Scientist: The target is an SCP2 domain-containing protein from Mycobacterium, possibly just one domain of it. Its sequence is: MTFFKSTEQLYDVFTGFMKDMAADPELGPKFVKSRTAFRINYTDPEASILVDCKHDPIQIVEGPSNTQPDVELTMKADNGHLFWMGQLKITTAITRRKVKVNGQITKMMNLLPALDPAFARYRTYLAENGYDDLLVTEG

The binder is a nanobody of 116 residues, starting as: QLQLVESGGGLVQAGGSMRLSCAASGSIITKIMGWHRQAPGKQRELVAAIPFDRPSYDDSVKGRFTISRDNTKNTVYLQMNSLKVEDTAVYYCARLRYPYEEVNYWGQGTQVTVSS

Predicted structure:
């Protein structure tokens, strides 16, 4: 079962949440200090989001872009959702080929501990905005 | 819950422009915001929604109205151009929920009257 009904819903949810984290006074500065441009490519539905932490404020761009990322991740949109739900360990997902990572992997790995508070924050964000169907991940 | 207070309504001639503002009592960064309107004798209808940076519009206002937000001022705007008599309504700022026609809570409303 696919979680997102459309690319537009995926962007509403993921871009909105990424902007929330970028604006957070604790998380935002950690992302800027990473000096890393991330691209996340989703399938089913197809989408692409650039999170360019080399800028302050952080630039978040939906869709195709000529910006060269330092780290590029590719995954089914469902796995992207499960990651933010705290139900997918990134290292296991890479080993099991659910997430493909190219580029400067160490930069991604160094940022992961900072994301620990984001998982509960994502669930609250979904509930508060009426994305109740996305909170059900059994299947 | 946020308090939502609309302003900027009034009387305008057809073809004119008007900008509505909605001041929120707290942060709107994580919130889906929008505008509804209610014409006399009609049900409230969604005019525009802005889930974060992605505005959407009812077909009757597309190309004439622009919704925007300033998260640093906790304010949502509705710029209304090329106004028509049928745009006459009370306009309500709203905290929305997905699928965006659903309203969590309303502002008090501001009257917009378009005269021919």
């Amino acid at each position: 079962m696919t979680f997102f009904k459309s690319t537009e819903q995926l962007y509403d949810v993921f871009t909105g949440f990424m902007k929330d984290m970028a604006a957070d006074p604790e998380l935002g500065p950690k992302f800027v200090k990473s000096r890393t441009a991330f691209r996340i490519n989703y399938t089913d539905p197809e989408a692409s989001i650039l999170v360019d932490c080399k800028h302050d404020p952080i630039q978040i761009v939906e869709g195709p872009s000529n910006t060269q990322p330092d780290v590029e991740l590719t995954m089914k949109a469902d796995n992207g959702h499960l990651f933010w739900m705290g139900q997918l360990k990134i290292t296991t997902a890479i080993t099991r080929r659910k997430v493909k990572v190219n580029g400067q992997i160490t930069k991604m790995m160094n940022l992961l501990p900072a994301l620990d508070p984001a998982f509960a924050r994502y669930r609250t964000y979904l509930a508060e905005n009426g994305y109740d169907d996305l909170l059900v991940t059994e299947g | 819950q946020l308090q939502l207070v609309e302003s900027g309504g009034g009387l305008v001639q057809a073809g004119g422009s008007m900008r509505l503002s909605c001041a929120a009592s707290g942060s709107i960064i994580t919130k889906i915001m929008g505008w509804h309107r209610q014409a006399p004798g009609k049900q409230r209808e969604l005019v525009a929604a802005i889930p974060f940076d992605r505005p959407s519009y009812d077909d009757s206002v597309k190309g004439r109205f622009t919704i925007s937000r300033d998260n640093t001022k906790n304010t949502v705007y509705l710029q209304m151009n090329s106004l028509k008599v049928e745009d006459t309504a009370v306009y309500y700022c709203a905290r929305l929920r997905y699928p965006y026609e659903e309203v969590n809570y309303w502002g008090q409303g501001t009257q917009v009257t378009v005269s021919s």

Where does it sit?

Colleague: On a largely acidic surface, made of the target's helical stretches around D12 and N129, the loop that follows N129, and a strand bearing E62. All three of the nanobody's binding loops, the CDRs, take part. Numbering is sequential along each chain and follows no antibody scheme. Every structure and outcome here is computed rather than measured.

Scientist: Frankly, is Y98I in the nanobody bad news for binding?

Colleague: Yes, predicted binding suffers badly. In the parent, meaning the best design so far, CDR3's Y98 rests against the target's Q9 and Y131 and shares a backbone hydrogen bond with N129. The isoleucine candidate has no reliable pose. Presumably a short, branched side chain cannot replace the broad aromatic ring.

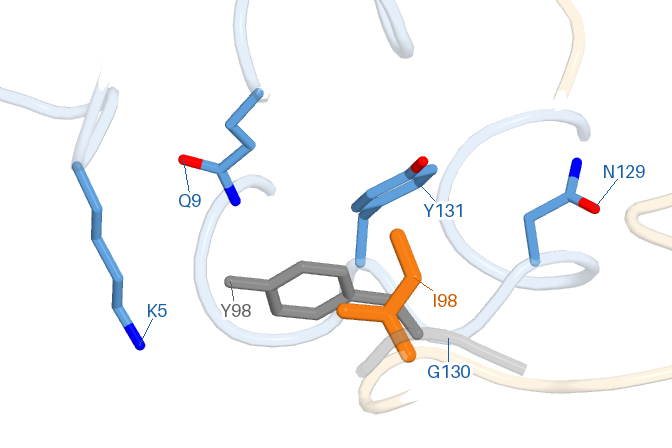
Y98I, with the old side chain gray, the new one orange, and target residues including Q9, N129 and Y131 blue. Throughout, dashed lines are the polar contacts of just the one model drawn; a bond that most other predictions lack is treated as absent in the text.

Scientist: Were the binder to carry R97S, how would it fare?

Colleague: Far worse than the parent, by prediction. R97, also in CDR3, hydrogen-bonds to the backbone of the target's A127, lies along N129 and G130, and forms a salt bridge with D132. Serine has neither that reach nor that charge, which may be why this candidate cannot be placed with confidence.

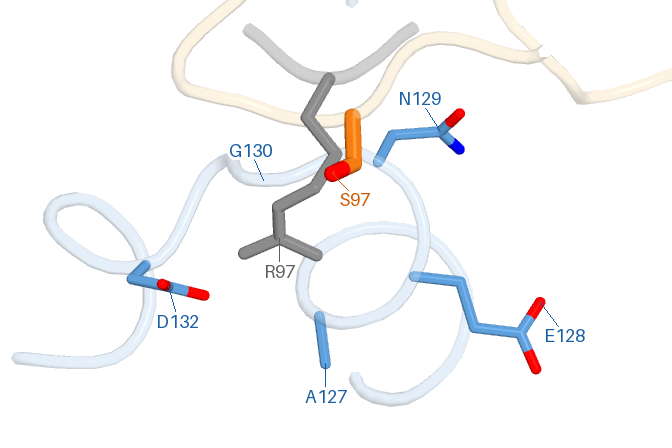
R97S beside the target's A127, N129, G130 and D132.

Scientist: Tell me plainly whether I32L helps or harms binding.

Colleague: It harms predicted binding severely. I32 in CDR1 touches the target's N129 and Y131, and its backbone hydrogen-bonds to N129. Leucine is similarly hydrophobic but branches farther from the backbone, so shape may matter here. Without a trustworthy pose, that remains an inference.

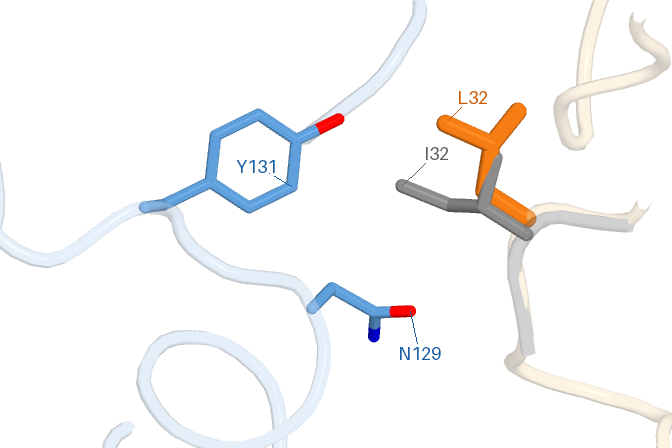
I32L with the target's N129 and Y131.

Scientist: Does P51E leave binding unchanged?

Colleague: No, computed binding drops sharply, and the placement becomes uncertain. P51 in CDR2 sits against the target's D12. Glutamate would bring a negative charge next to that aspartate and remove proline's restraint on the backbone. Either could be responsible.

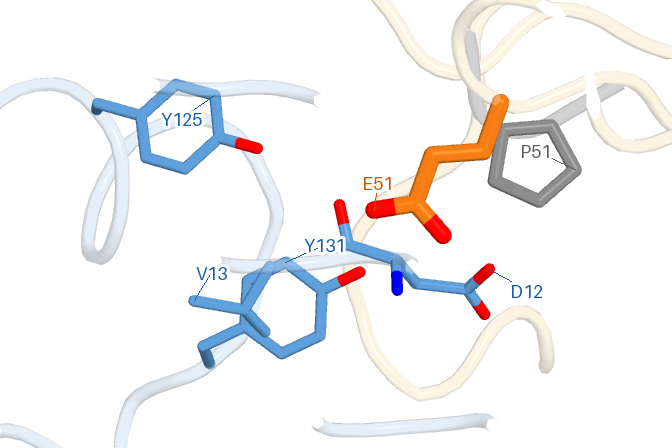
P51E near the target's D12, V13, Y125 and Y131.

Scientist: Does the R95H candidate gain or lose affinity?

Colleague: It loses predicted affinity, though less drastically than the previous candidates. R95 in CDR3 hydrogen-bonds to the target's N129 and the backbone of E128. Histidine is shorter and mostly uncharged, so it probably cannot make both bonds, although its pose is too uncertain to tell.

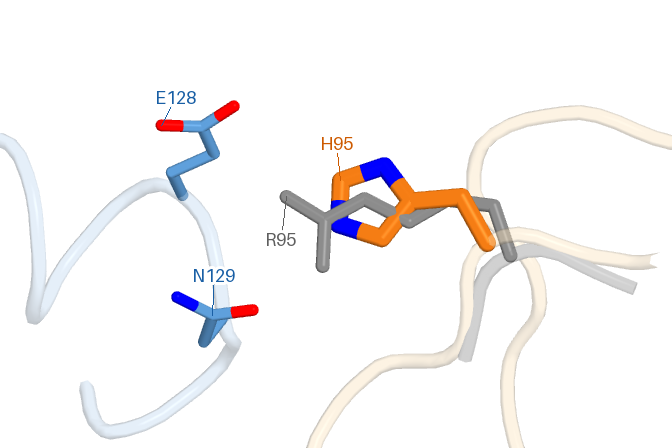
R95H alongside the target's E128 and N129.

Scientist: Does T30S improve recognition of the target?

Colleague: Yes, modelled recognition improves, and this candidate becomes the parent. T30 in CDR1 touches the target's D20 and hydrogen-bonds through its backbone to N129. Serine keeps both, adding a hydrogen bond to D20 and contact with Y125. The binder's I29 and Y98 also pick up the target's A23 and G130, respectively. Removing threonine's methyl group may let the hydroxyl turn toward the aspartate.

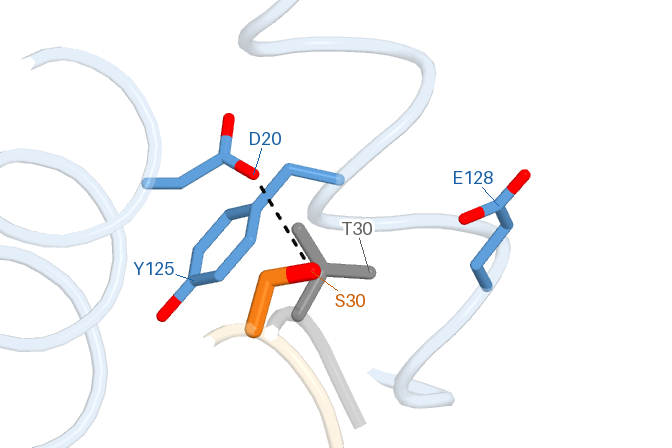
T30S with the target's D20, Y125 and E128.

Scientist: With S30 in place, is R97S bad news?

Colleague: Yes, predicted binding again suffers heavily, with no dependable pose. The parent's arginine still spans the target's A127 backbone and D132, and the gain in CDR1 apparently cannot make up for losing those links.

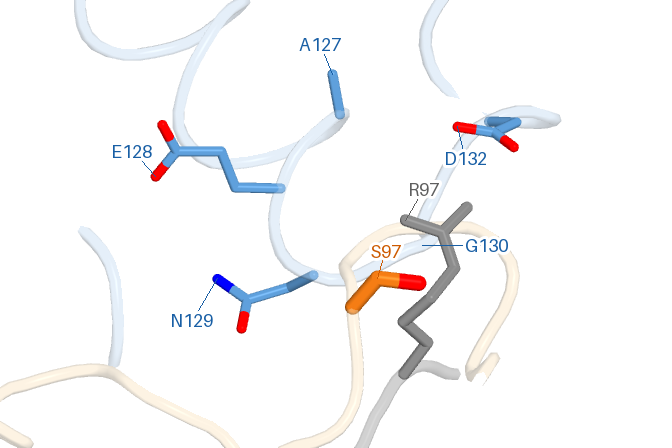
R97S next to the target's A127, N129, G130 and D132.

Scientist: How would a binder carrying R97F fare against the parent?

Colleague: It is expected to do far worse. Phenylalanine lies against the target's E128, N129 and G130, but makes neither the hydrogen bond to A127 nor the salt bridge to D132. The binder's Y98 also loses contact with G130. Bulk alone seems a poor substitute for a charged hydrogen-bond donor.

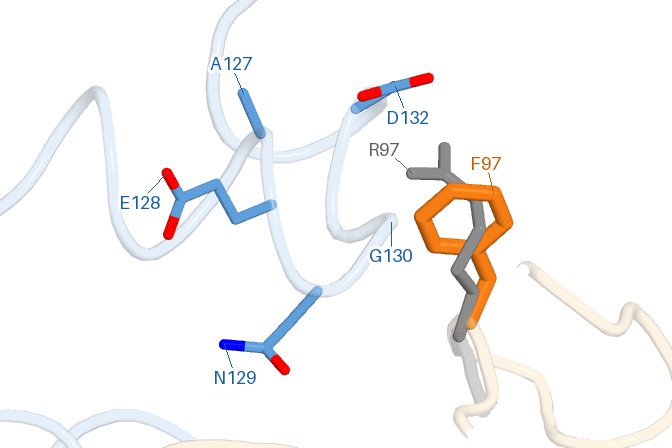
R97F with the target's A127, E128, N129, G130 and D132.

Scientist: Put plainly, does Y98E help or harm?

Colleague: It does great harm to computed binding. In this parent, Y98 rests on the target's G130 and Y131 and retains its backbone bond to N129. No convincing pose emerges for glutamate. Its charge may be unwelcome on an acidic surface, but uncharged isoleucine also does badly, so loss of the tyrosine ring is the likelier common cause.

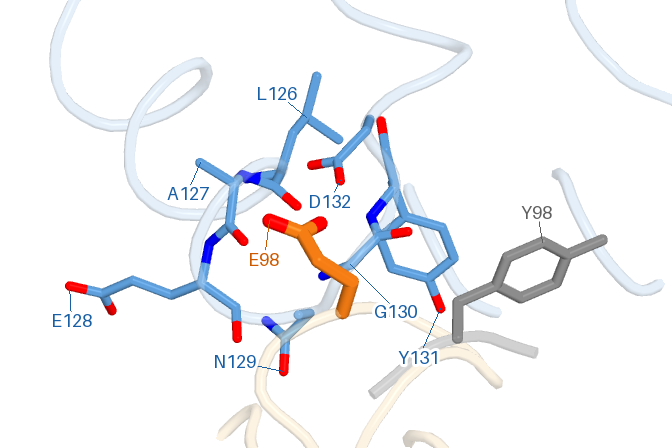
Y98E beside the target's segment from L126 to D132.

Scientist: Does binding stay the same with I32Q?

Colleague: No, predicted binding falls steeply. Glutamine puts a flexible, polar side chain where isoleucine's compact hydrocarbon meets the target's N129 and Y131. That probably spoils the fit, though the new contacts cannot be reliably assigned.

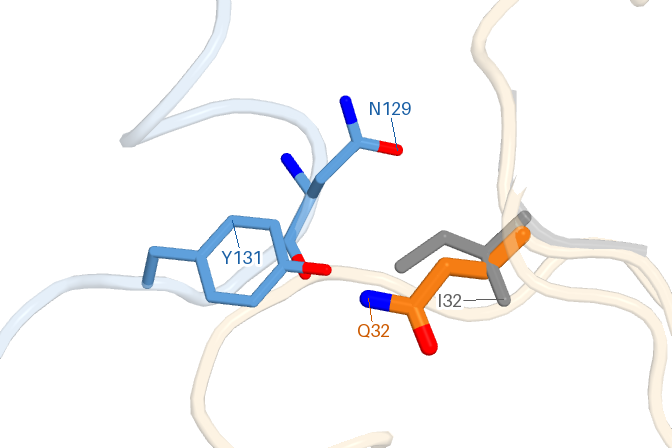
I32Q near the target's N129 and Y131.

Scientist: Tell me whether I32N gains or loses affinity.

Colleague: It loses a great deal of predicted affinity, and its pose is unresolved too. Asparagine is closer to isoleucine in length, so glutamine's extra reach is unlikely to be the whole problem. Taken with leucine, this suggests that the space by the target's N129 and Y131 favors both isoleucine's shape and its nonpolar character.

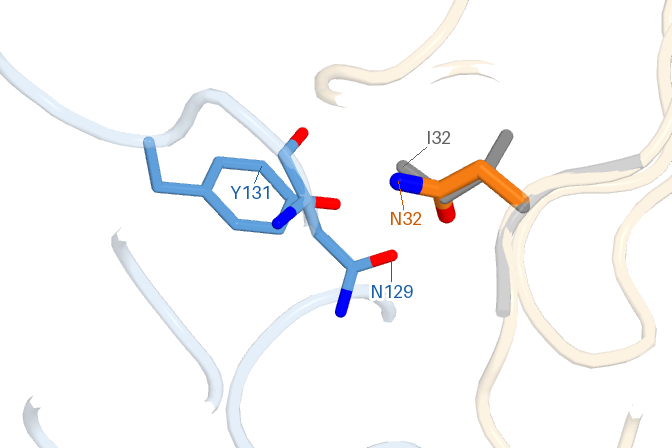
I32N alongside the target's N129 and Y131.

Scientist: Does I29Y confer better recognition?

Colleague: Yes, modelled recognition improves greatly, making I29Y/T30S the parent. This CDR1 tyrosine meets the target's K19 and A23, just as isoleucine does. Around it, the binder's S30 gains contact with K19, I32 with D12, and F52 with T15. However, S30 gives up its hydrogen bonds to the target's D20 and N129 and its contact with Y125. The larger ring may reseat the loops along the helix, but these mixed changes don't fully explain so large a gain.

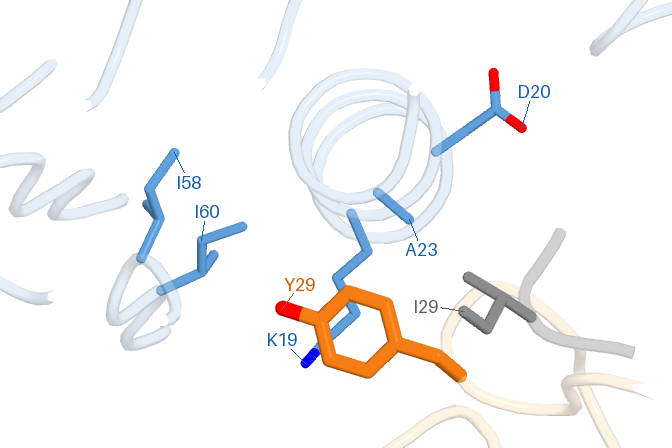
I29Y with the target's K19, D20, A23, I58 and I60.

Scientist: Honestly, is R97K bad news for binding?

Colleague: No, the prediction is about neutral, and the parent keeps arginine. In this parent, R97 only grazes the target from A127 to G130, while lysine rests against N129. A long, positive side chain may be enough, or the position may matter less now that its contacts are so light.

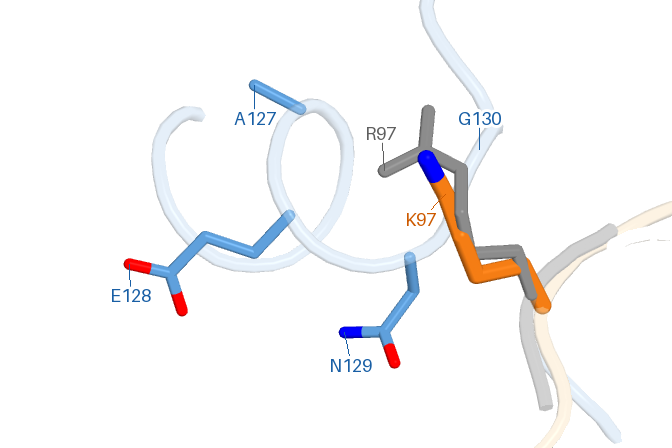
R97K beside the target's A127, E128, N129 and G130.

Scientist: Were the binder to carry S56K, how would it compare?

Colleague: It is predicted to beat the parent, and the edit is carried forward. S56 in CDR2 has no consistent contact with the target. Lysine reaches the target's E8, lying against it and forming a salt bridge. Its length and charge plausibly extend the interface to another acidic residue.

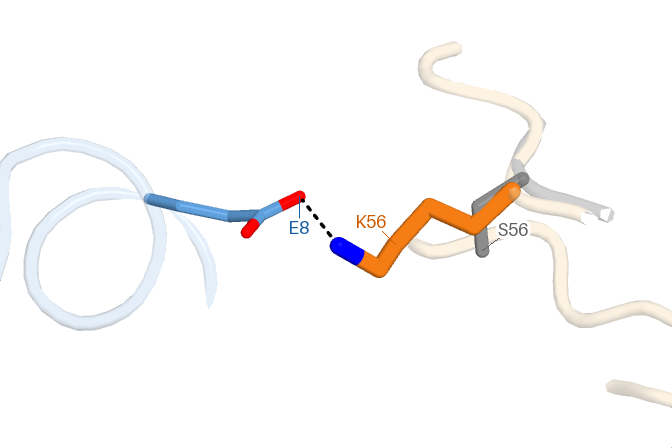
S56K with the target's E8.

Scientist: In plain terms, does I32R help or harm binding?

Colleague: It harms predicted binding greatly. The parent's I32 simply touches the target's D12. Arginine adds a salt bridge to D12, contact with N129, and hydrogen bonds to Y125, N129 and the D12 backbone. The binder's Y100 also gains contact with D12, while F52 loses T15. Those contacts alone don't explain the drop. Fitting a large, charged group here and stripping away its water may cost more than the new bonds repay.

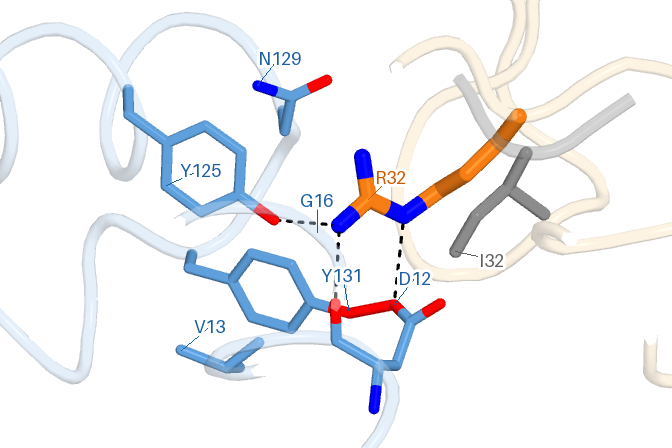
I32R among the target's D12, V13, G16, Y125, N129 and Y131.

Scientist: Which design comes out best overall?

Colleague: The one carrying I29Y/T30S/S56K. It is predicted to bind far better than the start, and its interface is modelled with confidence. Its sequence is: QLQLVESGGGLVQAGGSMRLSCAASGSIYSKIMGWHRQAPGKQRELVAAIPFDRPKYDDSVKGRFTISRDNTKNTVYLQMNSLKVEDTAVYYCARLRYPYEEVNYWGQGTQVTVSS

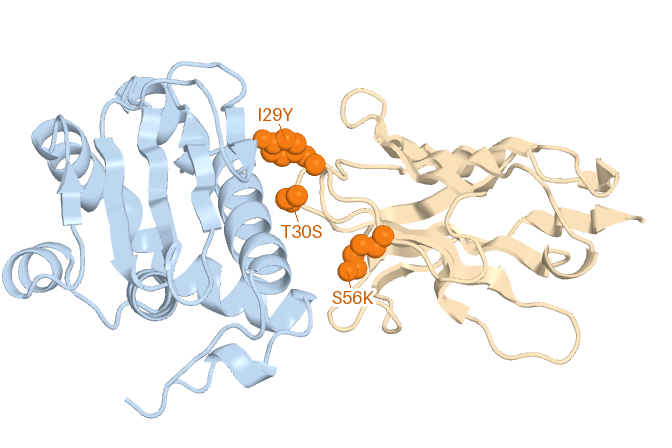
The whole final complex, with the target pale blue, the binder pale orange, and the I29Y/T30S/S56K side chains as orange spheres.

Scientist: So what does this target want from a binder?

Colleague: In CDR1, the predictions favor tyrosine at 29, which in the final complex lies on the target's K19 and hydrogen-bonds to the I58 backbone. They also favor a small serine at 30, beside K19 and D20, and isoleucine at 32, against D12.

In CDR2, they favor keeping proline at 51 and placing lysine at 56 to pair with the target's E8. The binder's F52 covers the helix from D12 to K19, and R54 forms salt bridges with D12 and E62, though no edit tests either position.

In CDR3, they favor arginine at 95 and arginine or lysine at 97, near the target's E128 and N129, with tyrosine at 98 against Y131.

They argue against glutamate at 51, histidine at 95, serine or phenylalanine at 97, and giving up the ring at 98. Positive charge appears useful where it can reach an acidic partner, as at 56, but the site's acidity is no reason to add it everywhere. At 32, the predictions favor leaving isoleucine alone, since arginine, both amides and even leucine fare far worse.